# Mutations in a minibinder against a Rathayibacter DUF6966 domain-containing protein

The target was a DUF6966 domain-containing protein from Rathayibacter.

Target sequence: MSIDIMRETLRSLEELFISGKDNFWASVMHSLLNELDASLHPEDISNLSRKIIHMYGGMGTFGDAIIYSNGKYPRELNNDLSLLRTQLYKIANHLA

Starting binder sequence: MKLSKDDREILLDGLKGQLEYFKKVSDNEEYVENAIKFLINMRRFAKYVKSWKDLESLVKKLKRLKDKGEEVSEEDKKELISIIEKMIEELES

The two are predicted to dock like this:
């Protein structure tokens, strides 16, 4: 199910940001997960999806997020971030 | 320039997460590394929060201390928390 894909994608992103010690974005992912789990109606899902899409285009800050750890660019973590960010955008556009 | 409702909510969620983290972390290198990441993440929101220059100045001080092998003082930790709390207050008002 598309909602299940969104949930797992957000959960994976939260875990990834925790792994990379990026507490700003980890907290944002956590809040989005709570919002998704609290959604009762189809319009709640659509509104949440549009909010997610906005994170990529408005200020552009989520789209530019990069994980650094111990002064290093962990290649594997940032590859995972790129894949998950693309997946989240696609599913949010589907559900919007 | 206005901050949209969605941007404001996203920023508040992130700030609250950063606040909780800085209250918990005890490792000096981890503290400074995360402070630098936080400054980078906040860059695009700089014009929407009055305390940006205070944040930037403090984080640069923390980096200088780390480069000298010195530890972040409890006074500096309290200042960082205060700056984040002011940002949250500004955004919620």
């Amino acid at each position: 199910m598309s909602i299940d894909i969104m949930r797992e994608t957000l959960r994976s992103l939260e875990e990834l940001f925790i792994s990379g010690k990026d507490n700003f974005w980890a907290s944002v992912m956590h809040s989005l997960l709570n919002e998704l789990d609290a959604s009762l109606h189809p319009e709640d899902i659509s509104n949440l999806s549009r909010k997610i899409i906005h994170m990529y285009g408005g200020m552009g800050t989520f789209g530019d997020a990069i994980i650094y750890s111990n002064g290093k660019y962990p290649r594997e973590l940032n590859n995972d971030l790129s894949l998950l960010r693309t997946q989240l955008y696609k599913i949010a556009n589907h559900l919007a | 320039m206005k901050l949209s409702k969605d941007d404001r909510e996203i920023l508040l969620d992130g700030l609250k997460g950063q606040l909780e983290y800085f209250k918990k972390v005890s490792d000096n290198e981890e503290y400074v590394e995360n402070a630098i990441k936080f400054l980078i993440n906040m860059r695009r929101f700089a014009k929407y929060v009055k305390s940006w220059k205070d944040l930037e100045s403090l984080v640069k001080k923390l980096k200088r201390l780390k480069d000298k092998g010195e530890e972040v003082s409890e006074e500096d930790k309290k200042e960082l928390i205060s700056i984040i709390e002011k940002m949250i207050e500004e955004l919620e008002s």

Every structure and outcome described here was computed, and none was measured.

## D7L/Q18W

D7L/Q18W underperformed the starting design in silico by a wide margin. In the binder's first helix, Asp7 had hydrogen-bonded to target His54 and packed against His54 and Met59, while Gln18 had hydrogen-bonded to the backbone of target Phe24. The mutant could not be placed reliably on the target. Leucine cannot hydrogen-bond through its side chain and tryptophan is much bulkier than glutamine, so either could have been responsible.

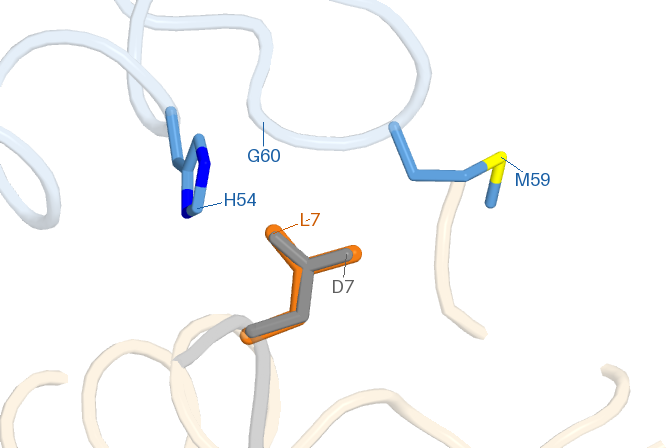
D7L is shown with target His54, Met59 and Gly60, with the old side chain gray, the new one orange and target residues blue. In every panel, a dashed line is a polar contact in that particular model; some don't hold up in repeat predictions, and the text doesn't count them.

## I10A/E33V/K37R/F45Q

This mutant gave a large predicted loss. Binder Ile10, in the first helix, had rested on target Trp25, Val28 and Met55, and loop residue Phe45 on target Met59. In the binder's second helix, Glu33 had hydrogen-bonded to the backbone of target Asn70, and Lys37 to that of target Gly20 and Tyr68. No dependable complex emerged. Removing hydrophobic surface at two sites was a plausible cause, though the mutations could not be separated.

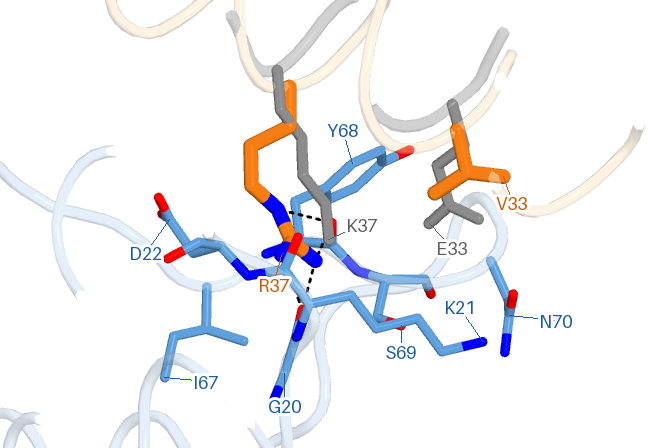
K37R and E33V are shown with target Gly20 to Asp22 and Ile67 to Asn70.

## D6I/K37Q

D6I/K37Q outperformed the starting design in silico and became the current lead. Binder Ile6, in the first helix, packed against target Lys51 and His54, as aspartate had. Binder Gln37 kept the hydrogen bond to the backbone of target Tyr68, gave up the one to Gly20, and added bonds to Asp22 and the Ile66 backbone. Binder Asp13 also gained a hydrogen bond to target Ser31. An amide both donates and accepts hydrogen bonds, which may have suited these target loops, but Ile6 could also have contributed.

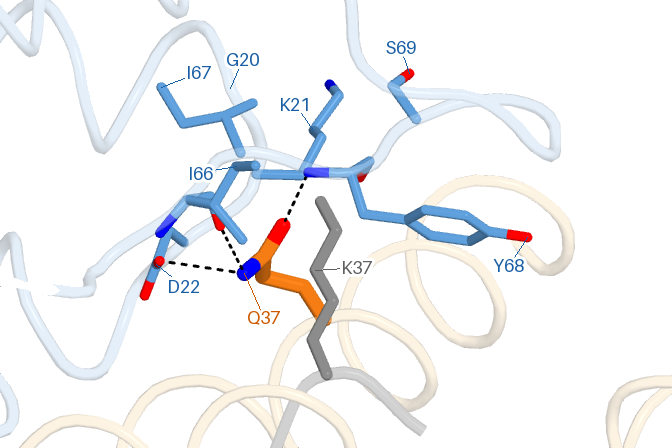
K37Q is shown with target Gly20 to Asp22 and Ile66 to Ser69.

## S4A/G17N/E30D/F45Y

A large predicted loss followed these mutations, and the current lead was kept. Near the binder's N-terminus, Ala4 lacked the hydrogen bond that serine had made to target His54. The other mutations added contacts: binder Asn17 packed against target Ser27, Asp30 formed a salt bridge with target Lys21, and Tyr45 hydrogen-bonded to target Thr61. However, binder Glu9 lost its salt bridge to target Lys51, and binder Ile10 left target Trp25. A shift of the first helix may have outweighed the additions.

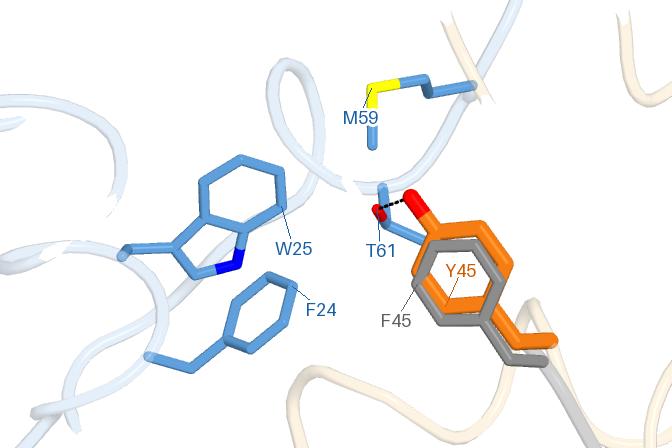
F45Y is shown with target Phe24, Trp25, Met59 and Thr61.

## E33I/N34F/I36L/Q37H

This second-helix mutant fell far below the current lead in silico. Binder Glu33, Asn34 and Gln37 had hydrogen-bonded to the target's Lys21 to Asn23 and Ile66 to Asn70 stretches, and binder Ile36 had packed against target Tyr68. Afterward, Ile33 and Leu36 made no lasting contact, while Phe34 and His37 only packed against target Lys21 and Tyr68, respectively. Packing appeared to be a poor substitute for hydrogen bonds to these polar groups.

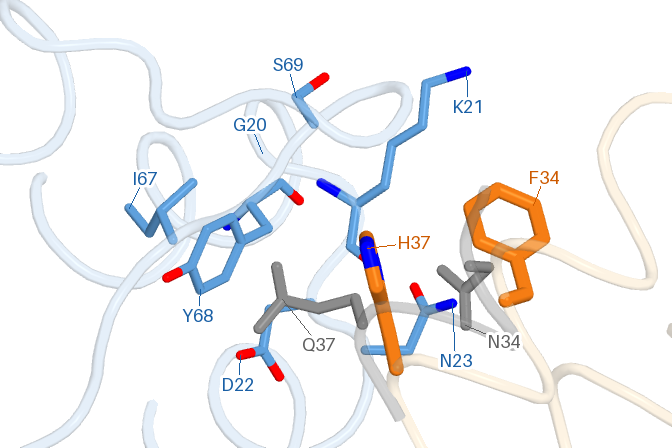
Q37H and N34F are shown with target Gly20 to Asn23 and Ile67 to Ser69.

## L11M/G14Y/Y21T/N34W

These mutations produced a large predicted loss. In the binder's first helix, Leu11 had packed against target Phe24, Tyr21 against target Asn23, and Gly14 had grazed target Phe24 and Val28. Binder Asn34 had hydrogen-bonded to target Asn23 and the Lys21 backbone. The mutant's position on the target was uncertain. Tyrosine may not have fitted the space left by glycine, and tryptophan removed the amide at position 34.

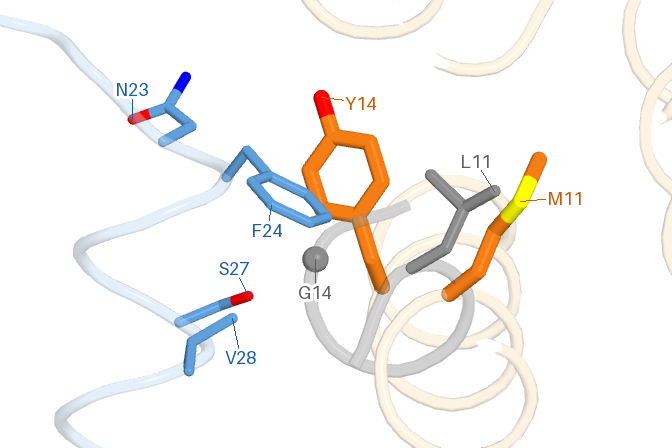
G14Y and L11M are shown with target Asn23, Phe24, Ser27 and Val28.

## I10E/E33Q

I10E/E33Q underperformed heavily in silico. Binder Ile10 had occupied the hydrophobic patch of target Trp25, Val28 and Met55, and binder Glu33 had bonded to the backbone of target Asn70. No reliable binding mode was found. Because burying a carboxylate is costly and glutamine can still hydrogen-bond, I10E was the likelier cause, although it was not tested alone.

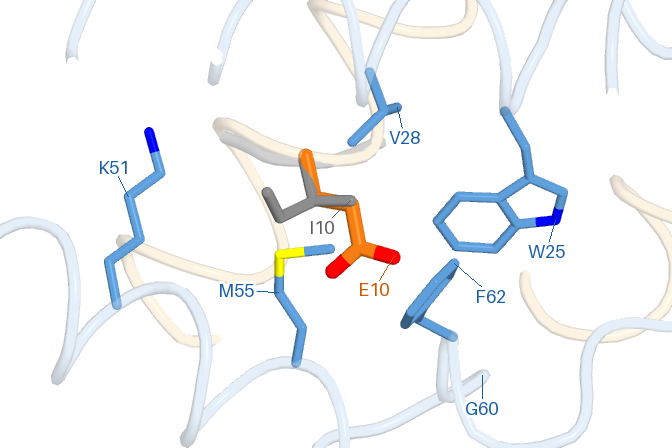
I10E is shown with target residues including Trp25, Val28, Lys51 and Met55.

## E30N

E30N alone yielded a predicted gain and was carried into the current lead. In the binder's second helix, Glu30 had only brushed target Lys21, whereas Asn30 hydrogen-bonded to it. The shorter, neutral side chain may have been better placed to meet this loop residue.

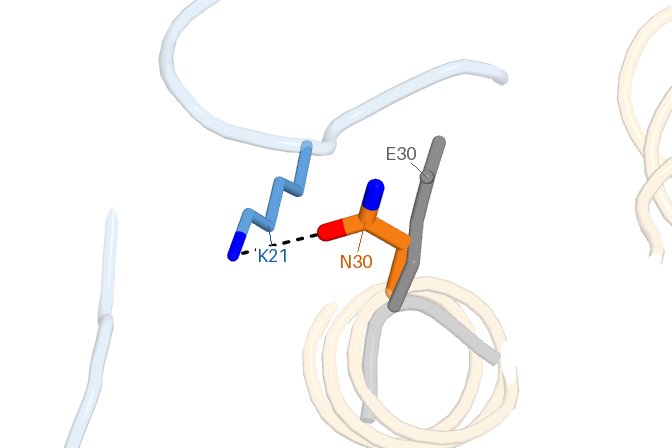
E30N is shown with target Lys21.

## I6R/D13H/G14V/Q37W

The predicted loss for this mutant was large. Binder Ile6 had packed against target Lys51 and His54, and Asp13 had hydrogen-bonded to target Ser27 and Ser31 despite the nearby negative charge of target Glu35. Binder Gly14 had lain close to target Phe24 and Val28, and Gln37 had bridged target Asp22, Ile66 and Tyr68. The mutant adopted no trustworthy placement. Charge repulsion at position 6, crowding at 14 and lost hydrogen bonds at 13 and 37 were all possible causes.

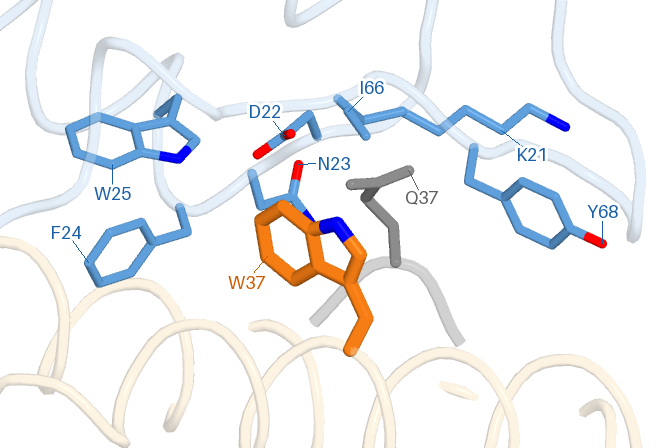
Q37W is shown with target Lys21 to Trp25, Ile66 and Tyr68.

## L11V/Y21F

L11V/Y21F performed about as well as the current lead in silico and was not adopted. The smaller binder Val11 largely withdrew from target Phe24. Binder Phe21 packed against target Asn23 as tyrosine had, suggesting that the hydroxyl was dispensable, and binder Gln18 also came to rest on Asn23. The hydrogen bond from binder Asn30 to target Lys21 disappeared without evident net cost, so it may not fully explain the earlier gain.

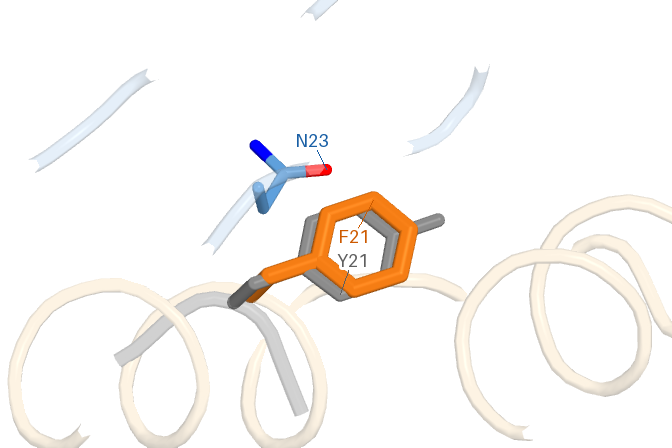
Y21F is shown with target Asn23.

## D7Q/D13V/N41W/R44H

This mutant substantially underperformed the current lead in silico. Binder Gln7 lost aspartate's hydrogen bonds to target His54 and the Met59 backbone, and Val13 traded bonds to target Ser27 and Ser31 for packing on Val28. In the binder's second helix, Trp41 covered target Phe24, Trp25, Gly60 and Thr61 but lacked asparagine's bond to Asp22. Binder His44, in the following loop, lay against target Gly60 without arginine's salt bridge to Asp64. The added packing apparently did not compensate for the lost polar contacts.

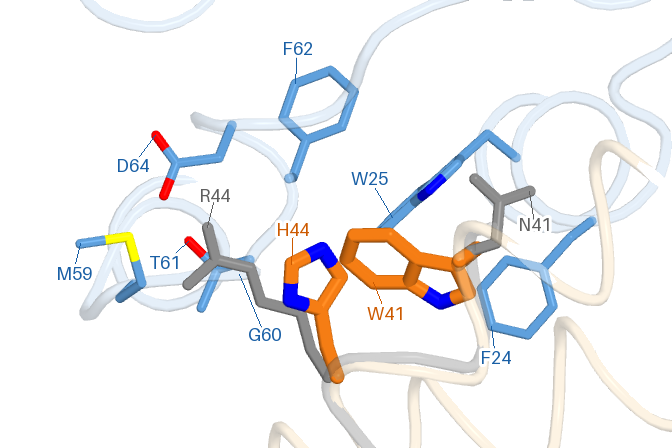
N41W and R44H are shown with target residues including Phe24, Trp25, Gly60, Thr61 and Asp64.

## F45E

F45E alone caused a predicted loss. Binder Phe45 had packed against target Met59 and Thr61, while Glu45 kept the Met59 contact and hydrogen-bonded to Thr61. Elsewhere, binder Leu3 lost its packing on target Met59, and Asp7 its bond to that residue's backbone. A charged group probably suited this partly nonpolar surface less well than an aromatic ring.

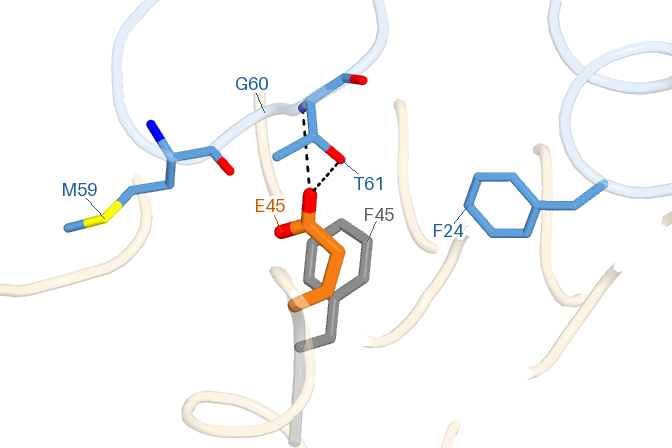
F45E is shown with target Phe24 and Met59 to Thr61.

## L11V/Y21F/R44P/F45Y

This combination outperformed the current lead in silico and replaced it. Binder Val11 and Phe21 behaved as before. In the binder loop, Pro44 packed against target Gly60, forgoing arginine's salt bridge to Asp64, and Tyr45 packed against target Thr61 but not Met59. Binder Asn41 and Met42 gained packing on target Phe24. Since L11V/Y21F alone had been neutral, the gain pointed to R44P/F45Y, at least in this background. Proline may have stiffened the loop in a favorable shape.

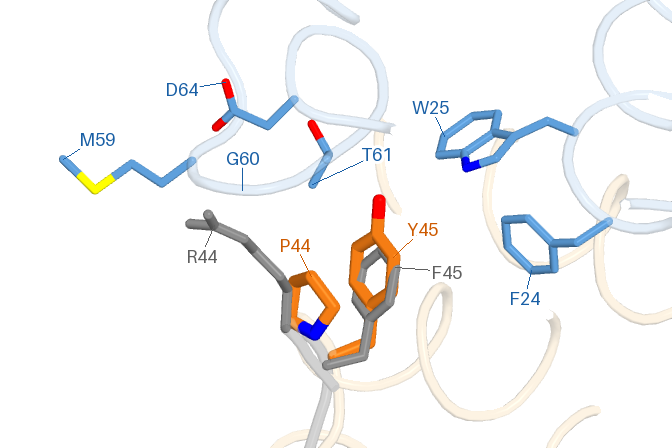
R44P and F45Y are shown with target Phe24, Trp25, Met59 to Thr61 and Asp64.

## K16R

K16R left performance in silico essentially unchanged and was not retained. Neither lysine nor arginine at this position in the binder's first helix made steady contact with the target, and the positive charge was conserved.

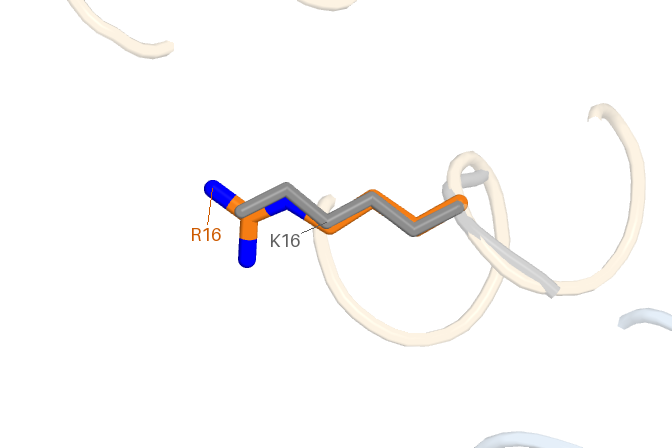
K16R is shown, with no target residue close enough to draw.

## S93Q

S93Q brought no appreciable predicted gain or loss, so the current lead stood. The binder's C-terminal residue had no persistent target contact as either serine or glutamine.

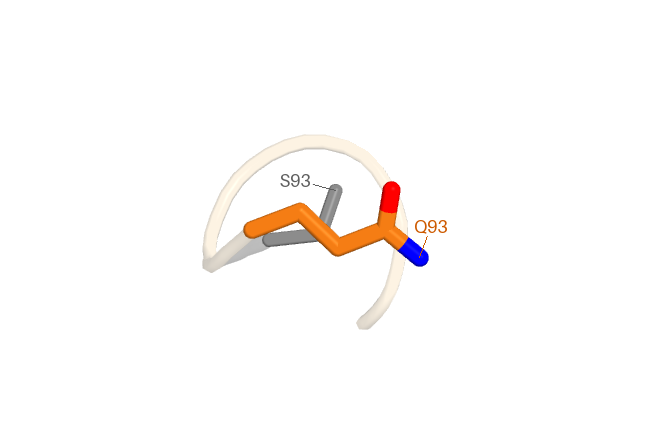
S93Q is shown without target residues, as none lies nearby.

## I6L/F21Y/N30E/P44R

I6L/F21Y/N30E/P44R gave a large predicted loss and was set aside. Binder Leu6 added packing on target Lys51 to the contact with His54, and Tyr21 still lay against target Asn23. Binder Glu30 only skimmed target Lys21, as had Asn30 in the current lead. Binder Arg44 exchanged packing on target Gly60 for the salt bridge to Asp64. These contacts did not explain the size of the loss, although it was consistent with the earlier gains involving Asn30 and Pro44.

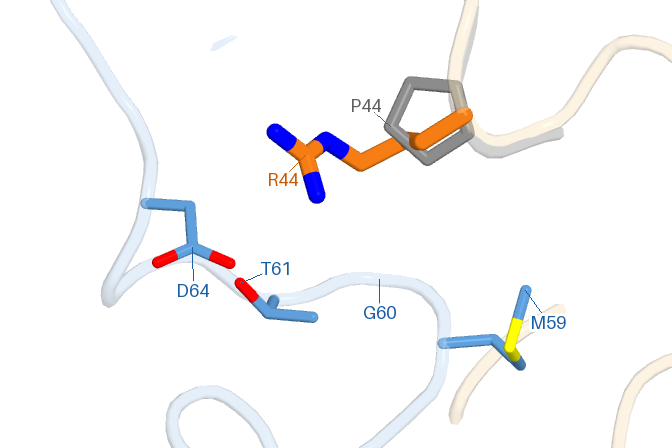
P44R is shown with target Met59 to Thr61 and Asp64.

## Final design

The best design carried D6I/L11V/Y21F/E30N/K37Q/R44P/F45Y. It far outperformed the starting design in silico, and its interface was predicted with confidence.

Final binder sequence: MKLSKIDREIVLDGLKGQLEFFKKVSDNENYVENAIQFLINMRPYAKYVKSWKDLESLVKKLKRLKDKGEEVSEEDKKELISIIEKMIEELES

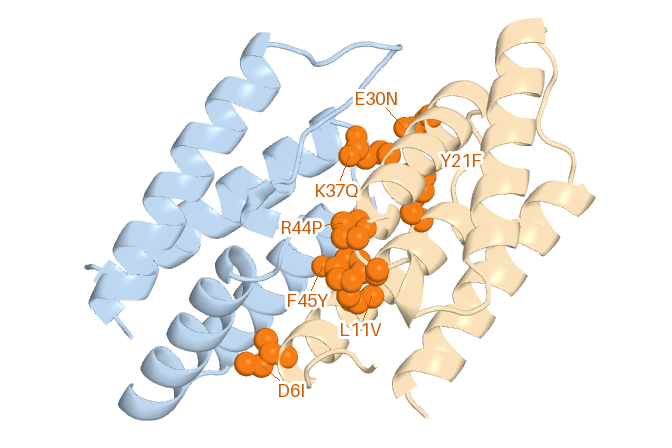
The final complex is shown with the target pale blue, the binder pale orange and side chains differing from the start as orange spheres.

## What the predictions favored

Along the binder's first helix, the predictions favored a hydrophobic Ile10 on target Trp25, Val28 and Met55. Around it, Asp7, Glu9 and Asp13 provided polar contacts to target His54, Lys51 and Ser31, respectively, and Ile6 packed against His54. Binder Leu15, Phe38, Asn41 and Met42 gathered around target Phe24, with Gln18 bonding to its backbone.

On the binder's second helix, the preference was for amides at positions 30, 34, 37 and 41, facing target Lys21 to Asn23, with Gln37 also reaching the backbone of target Ile66 and Tyr68. Binder Ile36 and Ile40 supplied nonpolar packing on target Tyr68. In the following binder loop, proline at 44 and an aromatic residue at 45 were favored against target Gly60 and Thr61.

The predictions argued against glutamate at binder position 45, a small or charged residue at 10, bulk at 14, and aromatic replacements for the amides at 34, 37 and 41. Of these, only F45E was tested alone, so the rest remained inferences from combined mutations. A new salt bridge or wider packing did not by itself signal a predicted gain.